Engineer: The surface this antibody Fv covers on the Streptococcus DUF4176 domain-containing protein is mostly strands and loops, with hydrophobic patches among polar and charged residues.

The target sequence is MSKLLPIGSVVQLKNGQVKIMIINRYPLYDNKGEIGYLDYSGCVYPFGMTDNQACFFNQEDIEKVWFEGYIDESEEKMLAKIEDKLSQIPYPKYSLADL

The starting Fv is VH: EVQLVESGGGLVQPGGSLRLSCAASGFIVLISYMNWVRQAPGKGLEWVGEIRFGKDPPTTHYAESVKGRFTISRDDSKNSLYLQMNSLKTEDTAVYYCARLEIKIPGALLSNPQRAPWGQGTTVTVSS VL: DIVMTQTPLSLSVTPGQPASISCKSSQSLLDNKKRSLLNWVLQKPGQSPQRLIYEADSRDSGVPDRFSGSGSGTDFTLKISRVEAEDVGVYYCMQTYGLPTFGQGTKLEIK

What holds them together?

Analyst: Every structure and binding effect here is computed, not measured. Numbering is sequential along each chain, and antibody residues are marked heavy or light. Heavy CDR-H1 rests on target Val44 and Phe47, while CDR-H3 covers target Cys55 and pairs its backbone with target Ala54 and Phe56. Salt bridges join heavy Arg100 to target Asp51, and light Glu55 and Asp57 to target Lys32.

Engineer: What comes of tryptophan in place of heavy Pro106, histidine in place of heavy Leu109 and threonine in place of heavy Ser111?

Analyst: This mutant is predicted to destabilize the complex. Originally, the proline grazes target Asn15 and Gly16, the leucine lies against target Tyr29, Phe56 and Leu96, and the serine hydrogen-bonds to target Ala54. The mutant cannot be placed reliably, and no single swap can be blamed.

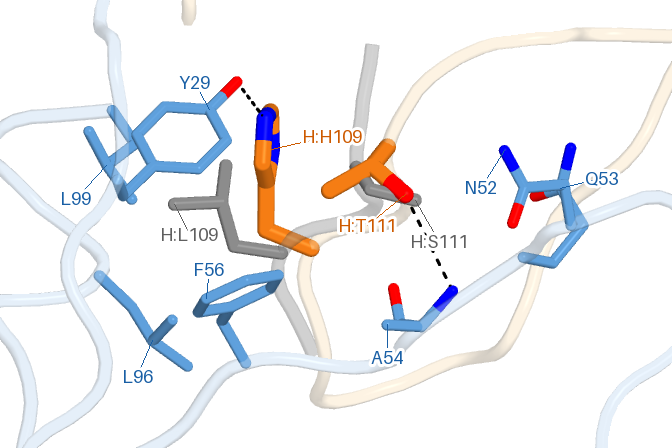
Histidine and threonine at heavy 109 and 111 near target Tyr29, Ala54 and Phe56, with old side chains gray, new ones orange and target residues blue. Throughout, dashed lines are the polar contacts of just the one model drawn; the description keeps to bonds found in a majority of the models.

Engineer: And arginine in place of light Leu30?

Analyst: Predicted stability is essentially unchanged. Neither side chain keeps a contact with the target, and the start remains the best design so far.

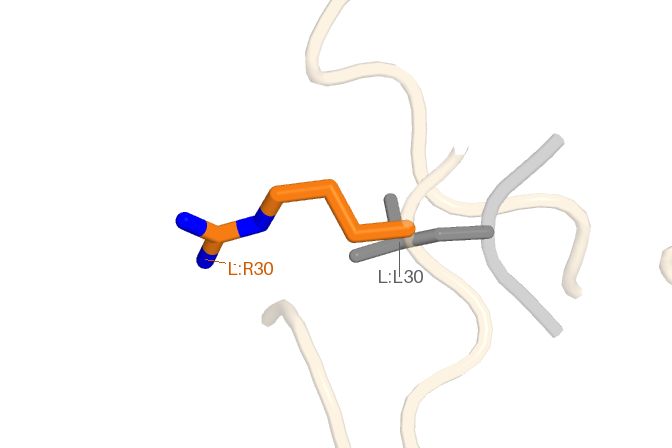
Arginine in place of light Leu30, with no target residue close enough to draw.

Engineer: What about alanine in place of heavy Pro106, aspartate in place of heavy Leu109 and lysine in place of heavy Leu110?

Analyst: Together they are predicted to destabilize the complex. The leucines cover target Tyr29, Cys55 and Phe56, and burying two charges there may be costly, though the new pose is uncertain.

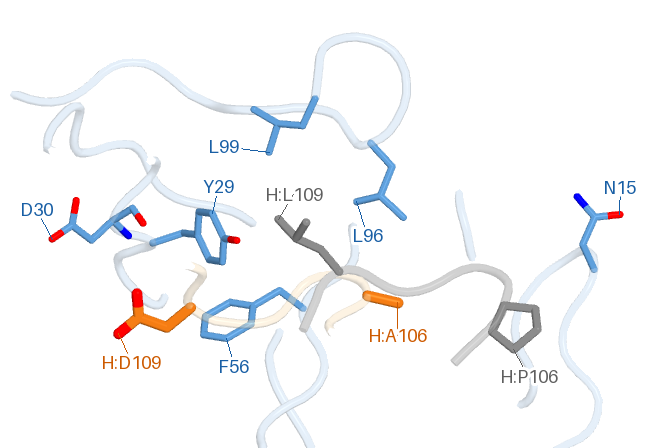
Alanine and aspartate at heavy 106 and 109, overlaid on the earlier pose near target Asn15, Tyr29 and Phe56.

Engineer: Tyrosine in place of heavy Gly107?

Analyst: That is predicted to destabilize the complex. The glycine sits just within reach of target Leu13, Lys14 and Leu96. A ring may not fit, but there is no dependable pose to check.

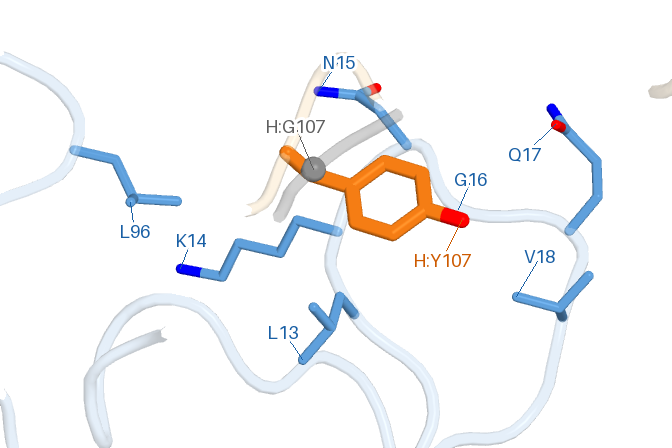
Tyrosine in place of heavy Gly107, near target Leu13, Lys14 and Leu96.

Engineer: How does arginine in place of heavy Leu109 fare?

Analyst: It is predicted to stabilize the complex, giving a new best design so far. Arginine keeps the backbone bond to target Phe56 and the packing against Tyr29, adds a hydrogen bond to that tyrosine, and trades packing on target Phe56 and Leu96 for Leu99. Heavy Pro113 also gains a backbone bond to target Gln53. A long hydrocarbon stem with a polar tip plausibly suits this mixed surface.

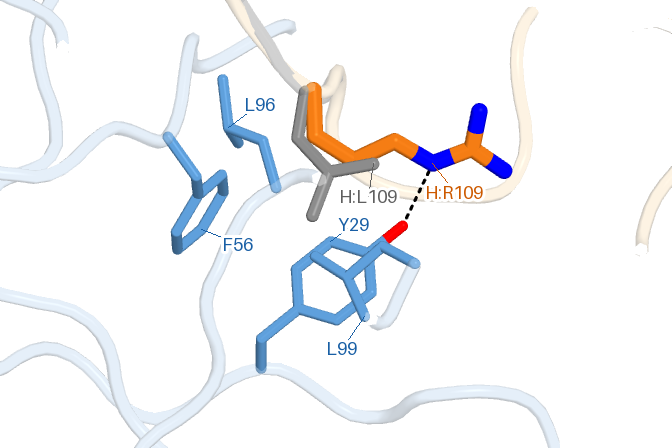
Arginine in place of heavy Leu109, among target Tyr29, Phe56, Leu96 and Leu99.

Engineer: On that design, what does isoleucine in place of heavy Phe53 do?

Analyst: The swap is predicted to stabilize the complex and is carried forward. Phenylalanine leans on target Val18, whereas isoleucine only brushes it and Gln17. Heavy Ile103 also loses its packing on target Gln53, and heavy Arg115 its salt bridge to target Asp51, so the contacts don't explain the gain.

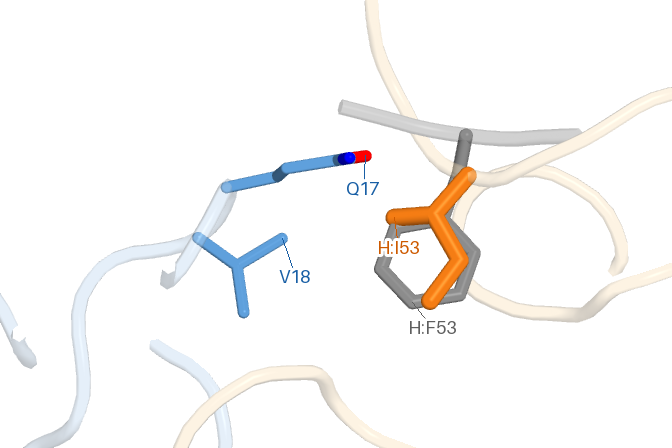
Isoleucine in place of heavy Phe53, beside target Gln17 and Val18.

Engineer: And threonine in place of heavy Arg109?

Analyst: It is predicted to destabilize the complex greatly. Threonine retains the hydrogen bonds to target Tyr29 and Phe56 and adds packing on Phe56 and Leu96, although heavy Ala108 comes off target Cys55. Arginine's length or charge may matter more than the tyrosine bond.

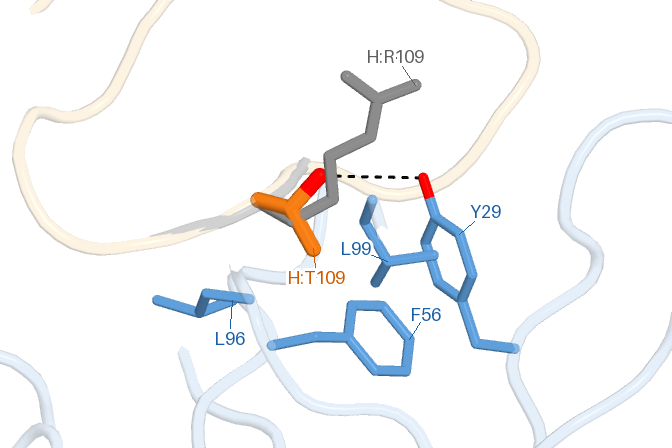
Threonine in place of heavy Arg109, among target Tyr29, Phe56, Leu96 and Leu99.

Engineer: What of asparagine in place of heavy Pro106, serine in place of heavy Arg109 and aspartate in place of heavy Ser111?

Analyst: A large destabilization is predicted, with no trustworthy pose. Two swaps fall in the stretch bonded to target Ala54 and Phe56, and losing proline may loosen the loop, but their effects can't be separated.

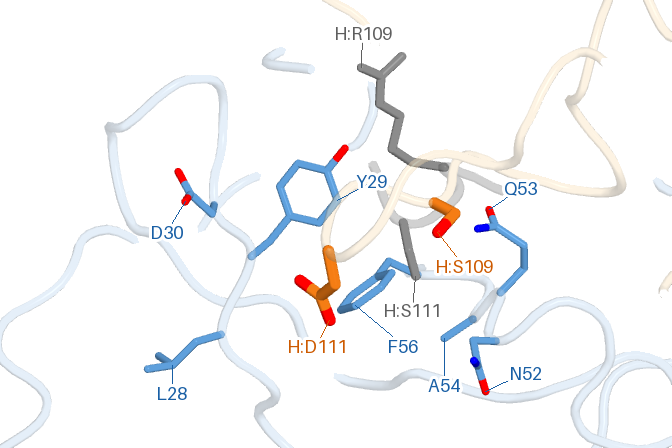
Serine and aspartate at heavy 109 and 111, overlaid on the earlier pose near target Tyr29, Ala54 and Phe56.

Engineer: Phenylalanine in place of heavy Asn112?

Analyst: This swap is predicted to destabilize the complex. Asparagine hydrogen-bonds to target Tyr29, while the ring finds no lasting partner, suggesting that the position prefers a polar side chain.

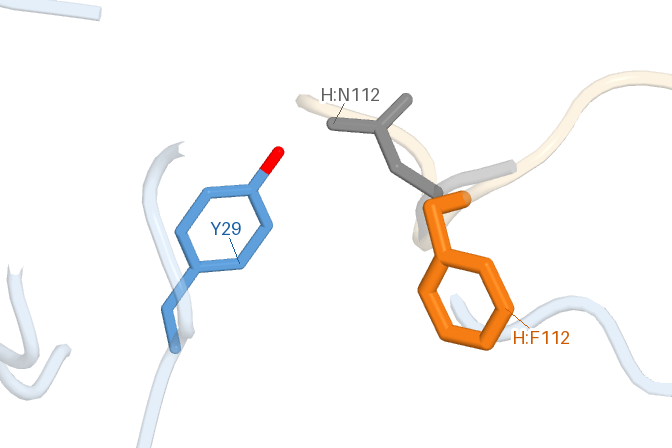
Phenylalanine in place of heavy Asn112, near target Tyr29.

Engineer: How about tryptophan in place of heavy Pro106, histidine in place of heavy Arg109 and leucine in place of heavy Arg115?

Analyst: The combination is predicted to destabilize the complex severely. It removes one arginine lying against target Tyr29 and Leu99 and another near target Asp51, and puts bulk where proline skims target Asn15. Its geometry is too uncertain to show which matters.

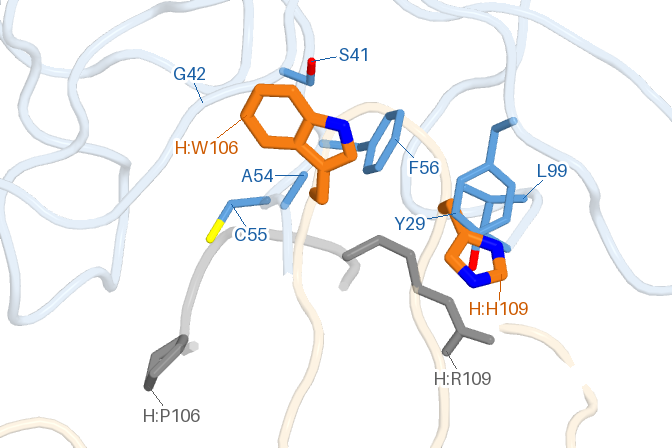
Tryptophan and histidine at heavy 106 and 109, overlaid on the earlier pose near target Tyr29, Cys55 and Phe56.

Engineer: And isoleucine in place of heavy Phe27, valine in place of heavy Ala108 and isoleucine in place of heavy Arg109?

Analyst: They are predicted to destabilize the complex strongly. Heavy Ile27 still meets target Asp51, heavy Val108 adds target Leu13, and heavy Ile103 and Arg115 regain their contacts. However, heavy Ile109 has no polar tip for target Tyr29, and heavy Ile105 leaves target Cys55. Losing arginine may contribute, though this mutant doesn't isolate it.

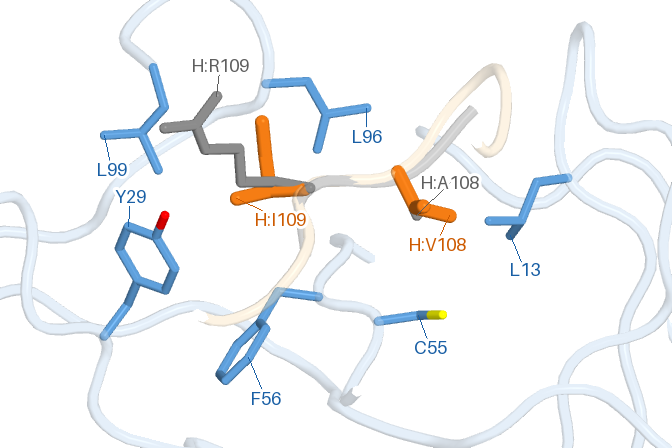
Valine and isoleucine at heavy 108 and 109, near target Leu13, Tyr29 and Cys55.

Engineer: What happens with asparagine in place of heavy Ile103, lysine in place of heavy Asn112 and tyrosine in place of heavy Gln114?

Analyst: This mutant is predicted to stabilize the complex and becomes the best design so far. The new side chains make only glancing contacts: asparagine with target Asp51 and Gln53, lysine with Tyr29 and Asn31, and tyrosine with Gln53, where glutamine had packed. Heavy positions 109 and 112 both lose their hydrogen bonds to target Tyr29, and heavy Arg109 gains one to the backbone of target Leu99. That rearrangement might help, but no swap earns the credit alone.

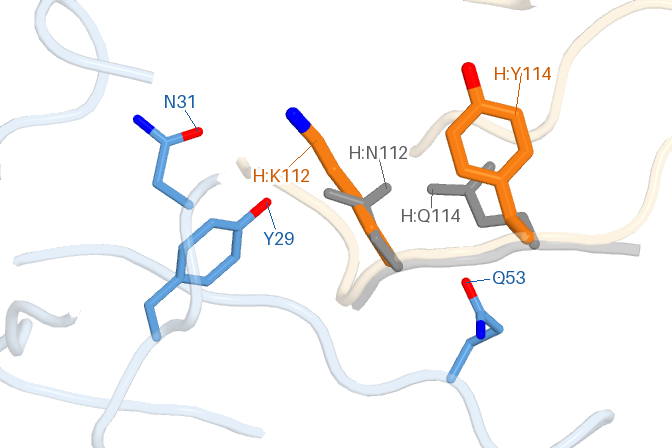
Lysine and tyrosine at heavy 112 and 114, near target Tyr29, Asn31 and Gln53.

Engineer: Leucine in place of heavy Gly107?

Analyst: That is predicted to destabilize the complex sharply, leaving the pose unresolved. Target residues including Leu13, Phe57, Asp61 and Leu96 loosely surround the glycine. As with tyrosine, the loop may lack room or need glycine's backbone freedom.

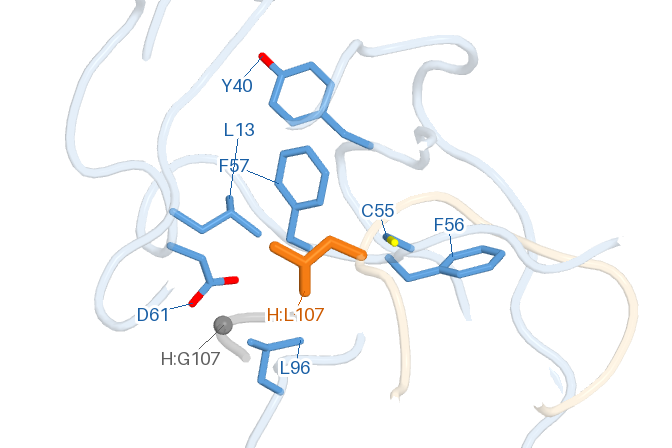
Leucine in place of heavy Gly107, overlaid on the earlier pose near target Leu13, Phe57 and Asp61.

Engineer: What about phenylalanine in place of heavy Arg109?

Analyst: The prediction is a greatly destabilized complex. The ring settles against target Tyr29, Phe56 and Leu99 but cannot reproduce arginine's hydrogen bonds to the backbone of target Leu96 and Leu99. Heavy Leu110 and Pro113 lose backbone bonds too, and new contacts between light Lys33 and target Leu99 apparently don't compensate.

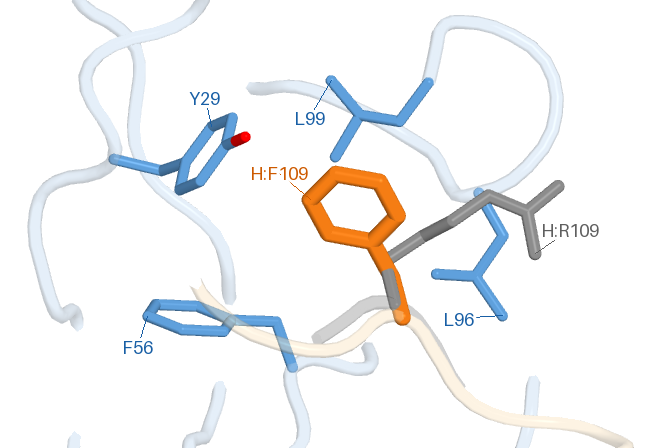
Phenylalanine in place of heavy Arg109, among target Tyr29, Phe56, Leu96 and Leu99.

Engineer: Arginine in place of heavy Tyr114?

Analyst: It is predicted to destabilize the complex. Where tyrosine hardly reaches target Gln53, arginine packs against it and forms a salt bridge with target Asp51. Other contacts appear too, while heavy Ile105 loses target Val44 and heavy Pro113 its bond to target Gln53. The contacts give no clear explanation.

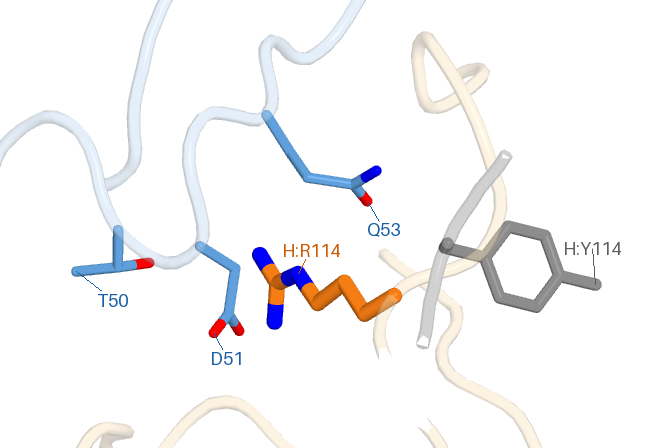
Arginine in place of heavy Tyr114, near target Thr50, Asp51 and Gln53.

Engineer: And tryptophan in place of heavy Leu30, serine in place of heavy Ile53 and asparagine in place of heavy Lys112?

Analyst: These swaps are predicted to destabilize the complex by a wide margin. Tryptophan extends from target Phe47 to Val18, serine bonds to target Gln17, and asparagine to target Tyr29. Meanwhile heavy Ile105 leaves target Val44, and heavy Arg109 exchanges its bond to target Leu99 for one to Tyr29. Those losses may outweigh the gains.

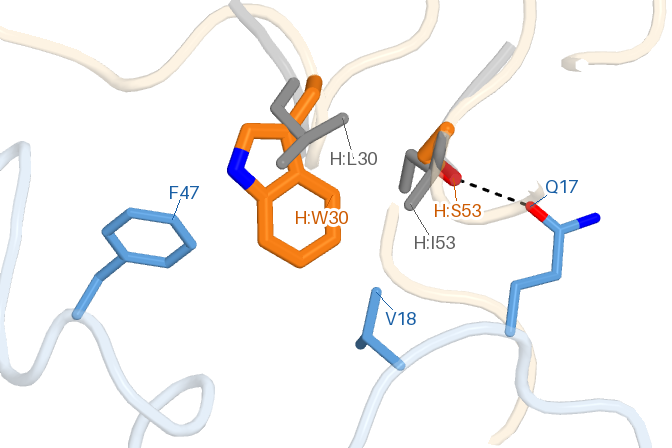
Tryptophan and serine at heavy 30 and 53, near target Gln17, Val18 and Phe47.

Engineer: Which design is best overall?

Analyst: The one carrying heavy Ile53, Asn103, Arg109, Lys112 and Tyr114, which is predicted to form a far more stable complex than the start, with a confidently modelled interface.

Its sequence is VH: EVQLVESGGGLVQPGGSLRLSCAASGFIVLISYMNWVRQAPGKGLEWVGEIRIGKDPPTTHYAESVKGRFTISRDDSKNSLYLQMNSLKTEDTAVYYCARLENKIPGARLSKPYRAPWGQGTTVTVSS VL: DIVMTQTPLSLSVTPGQPASISCKSSQSLLDNKKRSLLNWVLQKPGQSPQRLIYEADSRDSGVPDRFSGSGSGTDFTLKISRVEAEDVGVYYCMQTYGLPTFGQGTKLEIK

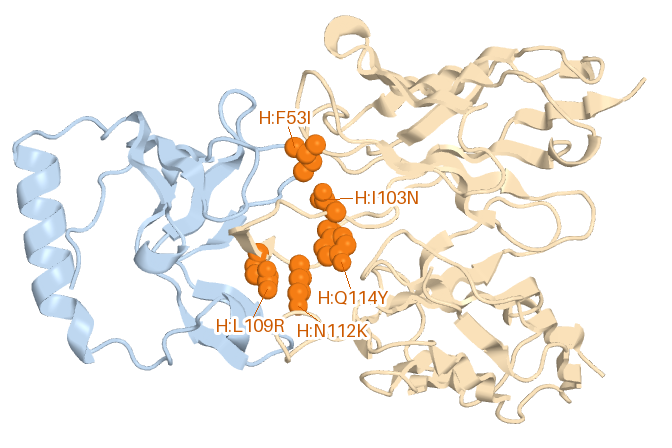
The whole final complex, target pale blue and binder pale orange, with side chains that differ from the start as orange spheres.

Engineer: So what does this target want from a binder?

Analyst: The predictions favor hydrophobic side chains at heavy 28, 30 and 31 over target Phe47, and at heavy 105, 108 and 110 around target Cys55. They retain backbone pairing from heavy 109 and 111 to target Phe56 and Ala54, with heavy Arg100 opposite target Asp51 and light Asp57 opposite target Lys32. Heavy 109 does best as arginine, which can both pack against and hydrogen-bond to target Leu96 and Leu99. Isoleucine is preferred to phenylalanine at heavy 53, and heavy Asn103, Lys112 and Tyr114 are supported only as a set. The predictions argue against bulk at heavy Gly107, replacing heavy Arg109, phenylalanine at heavy 112, and arginine at heavy 114 despite its extra salt bridge.